# Swapping side chains on a nanobody against a SHOCT domain-containing protein

The target was a bacterial SHOCT domain-containing protein, possibly a single domain of it: MPSQWETFVDTLIAGGKQIAKDELKILISLSKEDANDFIRSQGEKLERYLDLLAAGQITKEEFELLVKDLKDLTEMRALELQVAAKASAQRLVAGVTKLIIEGLLKLV

The starting nanobody, numbered sequentially along its chain: DVQLQASGGGSVQAGGSLRLSCVASQNILSKYLMGWYRQVPGSQRERVALIDDDIPLLAGSVEGRFTISRDNAKNSIYLQMNNLKPEDSAVYYCRALYKTSYWGQGTQVTVSS

Co-folded model of the target and the binder:
Amino acid sequence: MPSQWETFVDTLIAGGKQIAKDELKILISLSKEDANDFIRSQGEKLERYLDLLAAGQITKEEFELLVKDLKDLTEMRALELQVAAKASAQRLVAGVTKLIIEGLLKLV
Amino acid sequence: DVQLQASGGGSVQAGGSLRLSCVASQNILSKYLMGWYRQVPGSQRERVALIDDDIPLLAGSVEGRFTISRDNAKNSIYLQMNNLKPEDSAVYYCRALYKTSYWGQGTQVTVSS
Repeated sequence: MPSQWETFVDTLIAGGKQIAKDELKILISLSKEDANDFIRSQGEKLERYLDLLAAGQITKEEFELLVKDLKDLTEMRALELQVAAKASAQRLVAGVTKLIIEGLLKLV
Repeated sequence: DVQLQASGGGSVQAGGSLRLSCVASQNILSKYLMGWYRQVPGSQRERVALIDDDIPLLAGSVEGRFTISRDNAKNSIYLQMNNLKPEDSAVYYCRALYKTSYWGQGTQVTVSS
């Protein structure tokens, strides 16, 4: 079954917004399935924040602060991660920046 | 349904401290975004603090003075309020958010000059 955020994003796309839904879904899925426990937890948090936003349980401003904190923590922790987990952290940081901060947040 | 019980309110002079507690009826803190909100009569509830896992997010007006923390073993979150000001006087509510949200009963905080 699709997550609440996927349904929400589908309604935005149906309303004419250009959102890279498939790229965001791939970013979340890869993060949640990562071999590293920290990366998996960040993926789970990101999806939870998206679902809360989609359900109207947090505001756009709260969502923005939460995802920026997630990005900053991931970026900080990447400094101490081994090569594969560091690459995963960098992908997550770049994805959150491109797809959410510079993308989704400007359209909600 | 999740039930939340807030406590720890009271009266204190400006500059003082209080510690609020919120206990949940079920073991939910690992799954829920938790928070503290406050309300003065005639106004909307305002966010004071959120916490996910051990990562806090504080409102700018209380940053540096308030601390939110979590104890999963006690199924509780806390709000440590230091250097209290009269404008902090309000009813404080805890909130648990997952797919929907639950509110606790409020606890009154009164800060006198």

All structures and changes in binding described here were computed, not measured.

## CDR2 and its neighbours

The first variant was D52F/L57W. Binder D52 had formed a salt bridge with target R48 and a hydrogen bond to Y49, while binder L57 lay against target L65 and L66. Predicted affinity decreased sharply, and no reliable pose emerged. Phenylalanine cannot make those polar bonds, and tryptophan may have been too bulky.

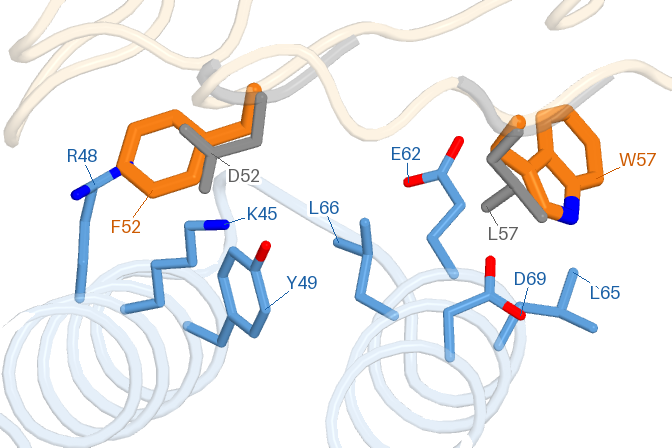
D52F/L57W overlaid on the earlier pose near target R48, Y49, L65 and L66, with old side chains gray, new ones orange and target residues blue. These views use one predicted model apiece and draw its polar contacts as dashes; the discussion ignores those that don't recur across predictions.

K31W/D53V replaced a lysine that grazed target R48 and an aspartate paired with target K45. Predicted affinity fell. The binder's placement became uncertain, though valine's inability to form a salt bridge offered a plausible cause.

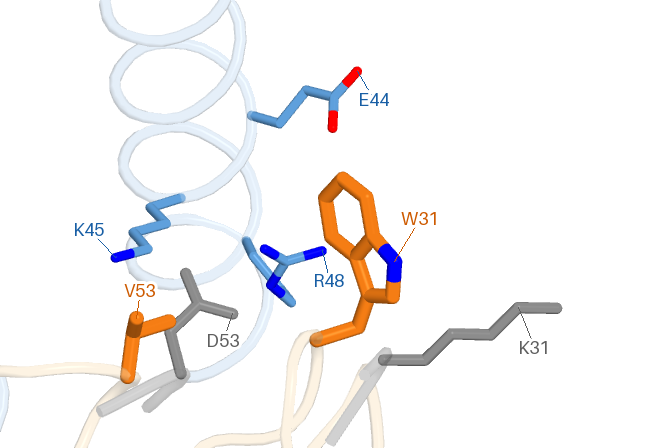
K31W/D53V beside target E44, K45 and R48.

L33R/L97F changed two leucines that met target L52, the first also touching target L66 and the second Q57. A large decrease in predicted affinity followed, with no dependable pose. A charge among the target's leucines may have been costly, but neither swap was tested alone.

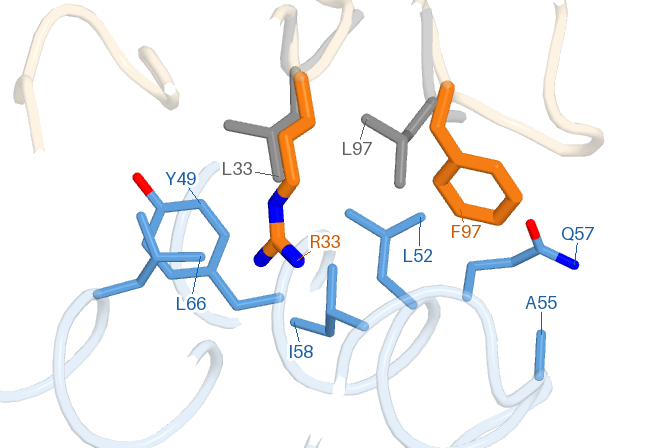
L33R/L97F overlaid on the earlier pose near target L52, Q57 and L66.

In L50M/L97R, the old L50 had only brushed target L66, and L97 had rested on target L52 and Q57. Predicted affinity increased, making this the baseline, the design on which later variants were built. M50 settled against target E62, while R97 formed a salt bridge with that glutamate and a hydrogen bond to the backbone of target Q57. Together these apparently outweighed the loss of binder R95's bond to that backbone and of some packing by binder L33 and I55.

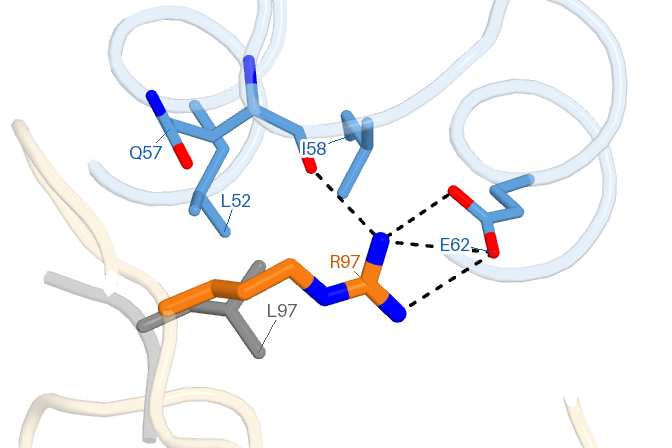
L97R among target L52, Q57, I58 and E62.

## The CDR2 aspartates and CDR3

D52L/T100D altered the aspartate bonded to target R48 and Y49, along with a threonine at the edge of target Q57. Predicted affinity dropped steeply. The new leucine met target Y49 and L66, and D100 found no lasting partner. The pose moved, with binder D53 giving up its bridge to target K45 to take over the bonds to R48 and Y49, which suggested that this site favored a carboxylate. Binder R97 also lost its salt bridge.

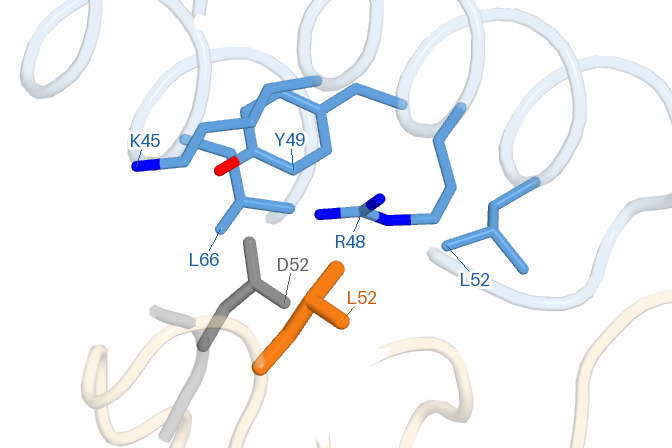
D52L near target R48, Y49 and L66.

D52E/R97F lengthened the same aspartate and replaced the arginine linking target Q57 and E62. The result was lower predicted affinity. E52 kept both polar bonds and F97 lay on target L52 and I58, but target E62 lost its salt bridges to binder R97 and R47. The added packing probably did not repay those charge pairs.

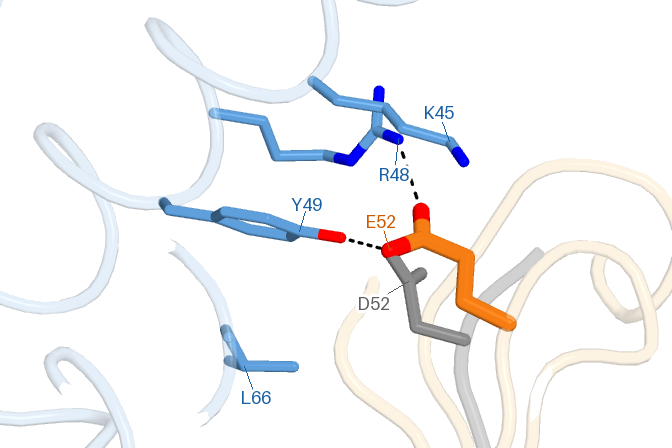
D52E with target K45, R48 and Y49.

Next came D53S/T100Y, at the aspartate paired with target K45 and the threonine skimming target Q57. Predicted affinity decreased greatly. In a shifted pose, S53 hardly reached K45, and Y100 made little more of Q57 than threonine had. The missing charge pair was the likeliest explanation.

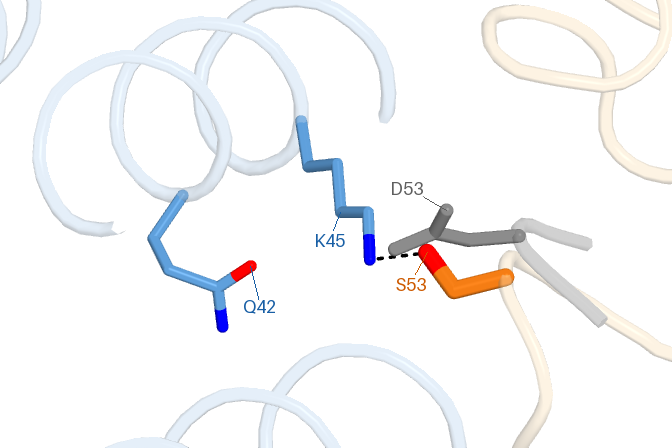
D53S beside target Q42 and K45.

D52E/R97L again extended the partner of target R48 and Y49, this time returning the partner of target Q57 and E62 to leucine. Predicted affinity went down. E52 held its polar bonds and L97 regained its original contacts, but binder D53 no longer packed against target K45. Either the longer acid or the absent arginine could have been responsible, since both D52E variants shared those features.

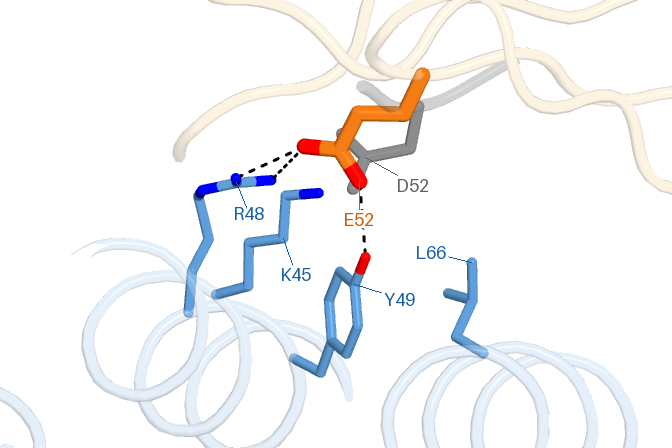
D52E facing target K45, R48, Y49 and L66.

## The rim and the hydrophobic patch

I55L/S101Y involved two light contacts: I55 with target K45, D69 and L73, and S101 with target Q57. Predicted affinity fell far below the baseline, and the pose was unresolved. Such faint contacts did not explain so large a change.

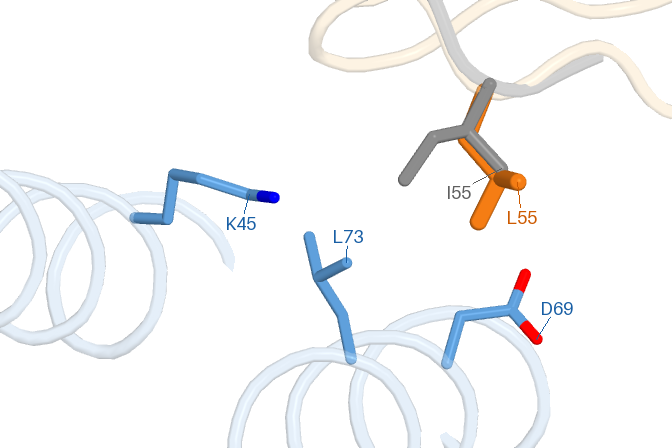
I55L overlaid on the earlier pose near target K45, D69 and L73.

Y98F/S101R changed a tyrosine lying against target R48 and the serine near target Q57. There was a steep decrease in predicted affinity, without a trustworthy pose. This and the previous variant both enlarged position 101, so crowding was possible, though unproven.

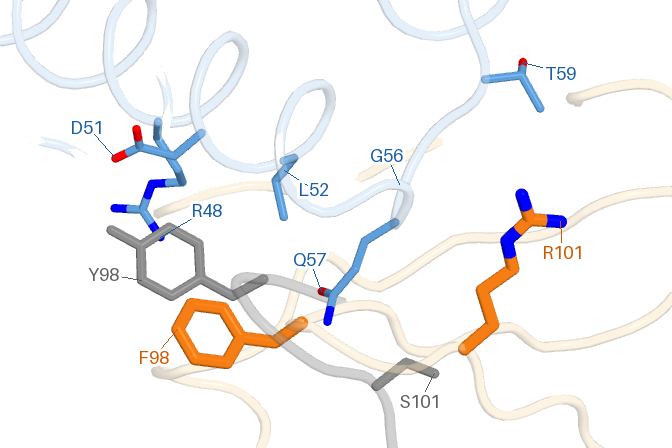
Y98F/S101R near target R48, D51 and Q57.

With L33E/D53E, glutamates replaced a leucine loosely touching target L52, I58 and L66 and the aspartate bridging to target K45. Predicted affinity decreased sharply, and the binder could not be placed reliably. Since position 53 kept its charge, an acid in the greasy surroundings of position 33 seemed the stronger suspect.

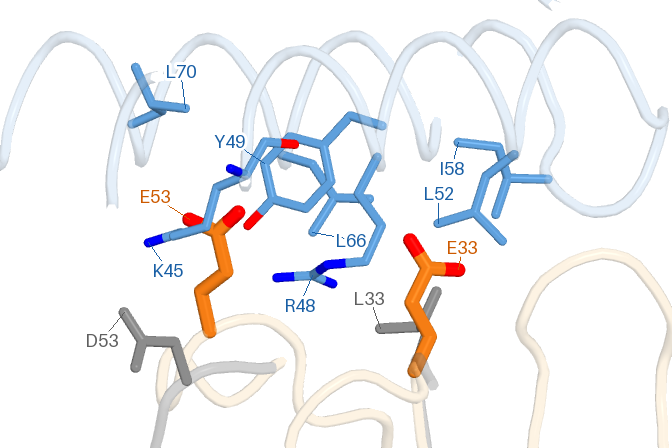
L33E/D53E overlaid on the earlier pose near target K45, L52, I58 and L66.

S30Y/R97H exchanged a serine just within reach of target R48 and the arginine bonded to target Q57 and E62. Much lower predicted affinity resulted, with no clear pose. Histidine, shorter and mostly neutral, probably could not reproduce the arginine's bonds, although the tyrosine may also have mattered.

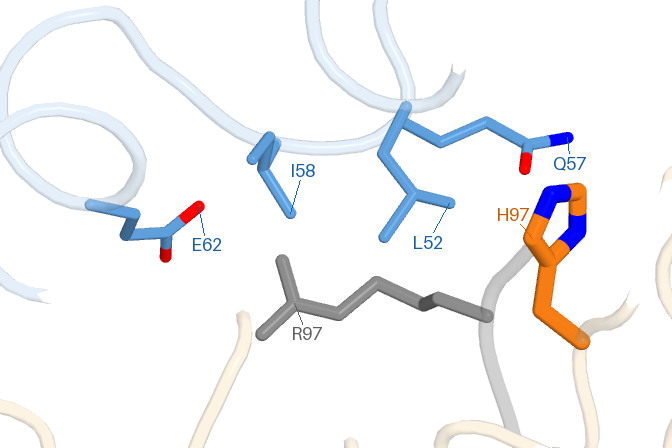
R97H among target L52, Q57, I58 and E62.

In M50W/D53S, the methionine had lain against target E62 and the aspartate had paired with target K45. Predicted affinity dropped heavily, and the arrangement was uncertain. As before, serine removed a charge, and tryptophan's rigid ring may have fitted poorly where a flexible chain had been.

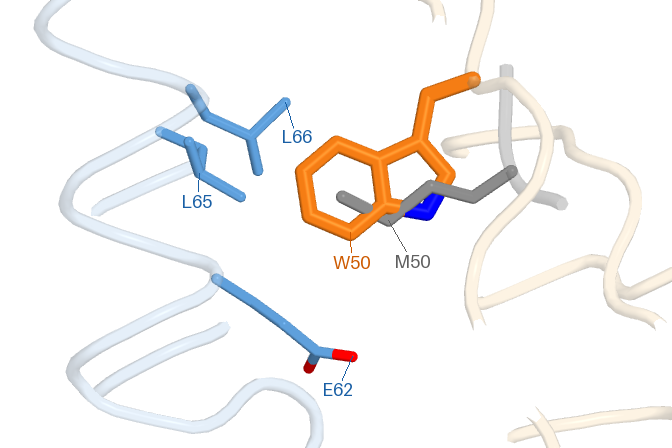
M50W beside target E62, L65 and L66.

L33V/Y98F shortened the leucine near target L52, I58 and L66 and took the hydroxyl off the tyrosine on target R48. Conservative as the swaps were, predicted affinity decreased greatly. No reliable pose was available to show why, though valine may have been too short for the hydrophobic patch.

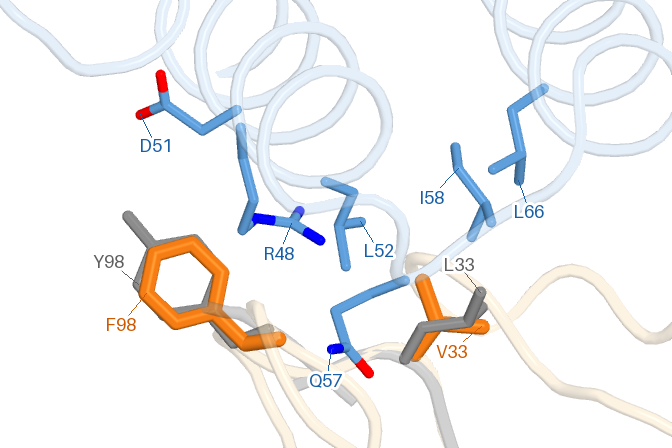
L33V/Y98F overlaid on the earlier pose near target R48, L52, I58 and L66.

L33V/R97S combined that same leucine swap with a serine in place of the arginine holding target Q57 and E62. Again the loss in predicted affinity was large and the pose unsettled. Shortening both side chains plausibly left the patch uncovered while removing a salt bridge.

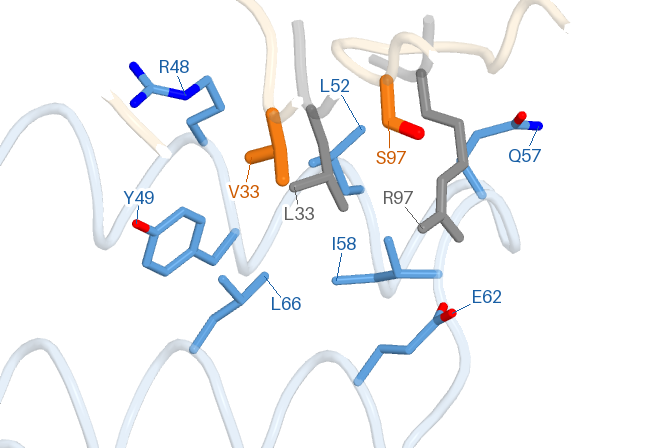
L33V/R97S with target L52, Q57, E62 and L66.

## Around target D69, K45 and R48

P56T/L57I changed a proline with no persistent target contact and a leucine resting on target L65. Predicted affinity rose, and both swaps joined the baseline. T56 brushed target D69, while I57 lay against both L65 and D69. Elsewhere, binder L33 packed against target L52 and L66, and the backbone of binder S30 bonded to target R48 as Y98 left it. Removing the proline or changing the side chain's branching may have let the binder seat more closely.

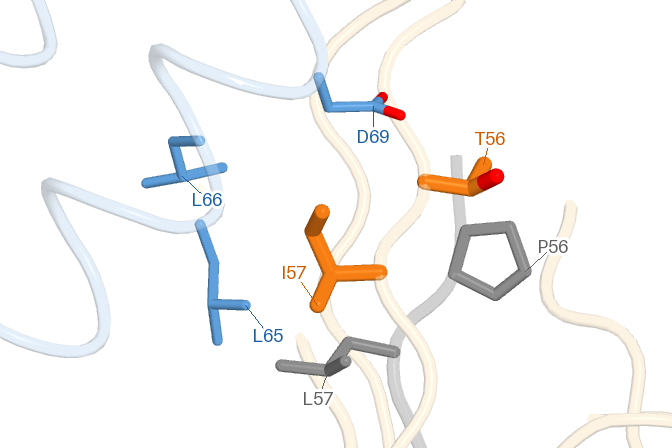
P56T/L57I beside target L65, L66 and D69.

D54Y/T100S replaced an aspartate that bridged to target K45 and touched L73, plus the threonine grazing target Q57. Predicted affinity fell sharply. Y54 reached target F38, S100 stayed marginal, and binder I55 lost its packing on target K45. An aromatic contact was apparently a poor trade for the charge pair.

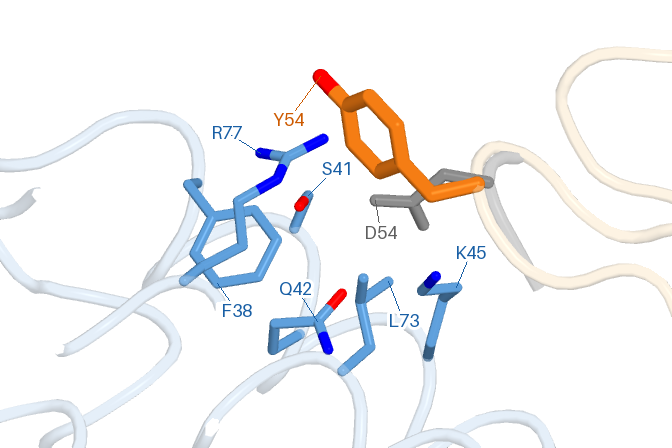
D54Y near target F38, K45 and L73.

In S30D/Y98G, the serine had bonded through its backbone to target R48, and the tyrosine had been only lightly touching target L52 and Q57. Predicted affinity increased, and the pair was kept. D30 preserved the backbone bond, and G98 remained peripheral. Binder I55 gained packing on target Y49 and binder R97 on target I58, although binder K99 lost a backbone bond to target Q57. Glycine may have let CDR3 settle, or the added negative charge may have suited nearby R48.

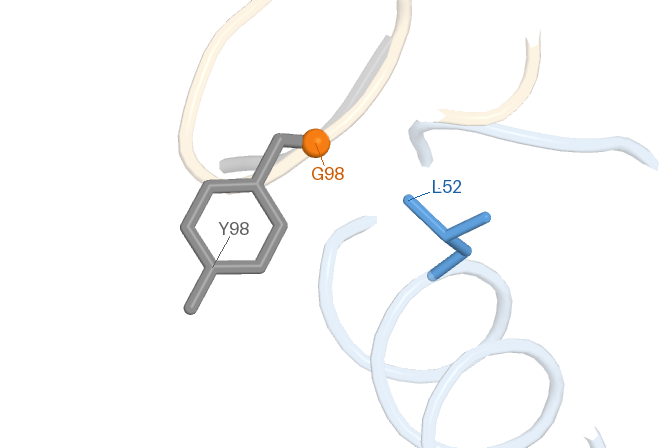
Y98G beside target L52.

## The interface as a whole

The best design carried S30D/L50M/P56T/L57I/L97R/Y98G and had far higher predicted affinity than the start: DVQLQASGGGSVQAGGSLRLSCVASQNILDKYLMGWYRQVPGSQRERVAMIDDDITILAGSVEGRFTISRDNAKNSIYLQMNNLKPEDSAVYYCRARGKTSYWGQGTQVTVSS

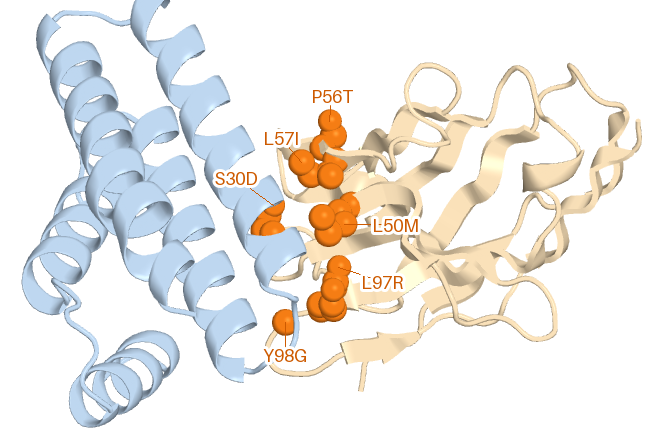
The whole final complex, with the target pale blue, the binder pale orange and side chains that differ from the start as orange spheres.

This complex was modelled with confidence, but because swaps came in pairs, preferences at single positions remained inferences.

Above all, the predictions favored matching the target's charges. Binder D52 engaged target R48 and Y49, while binder D53 and D54 paired with target K45. The acidic target E62 took salt bridges from binder R47 and R97 and a hydrogen bond from binder Y37. R97 also reached the backbone of target Q57, and the backbone of binder D30 held target R48.

Alongside these bonds, the predictions favored medium-sized nonpolar side chains: L33 on target L52 and L66, M50 on target E62 and L66, I55 on target K45, Y49, D69 and L70, and I57 on target L65 and D69. Binder position 98 needed no ring.

The changes to avoid, judging by the variants with lower predicted affinity, were replacing any of the aspartates at binder positions 52 to 54, charging or shortening L33, giving up R97, and putting bulky side chains at 50, 57 or 101.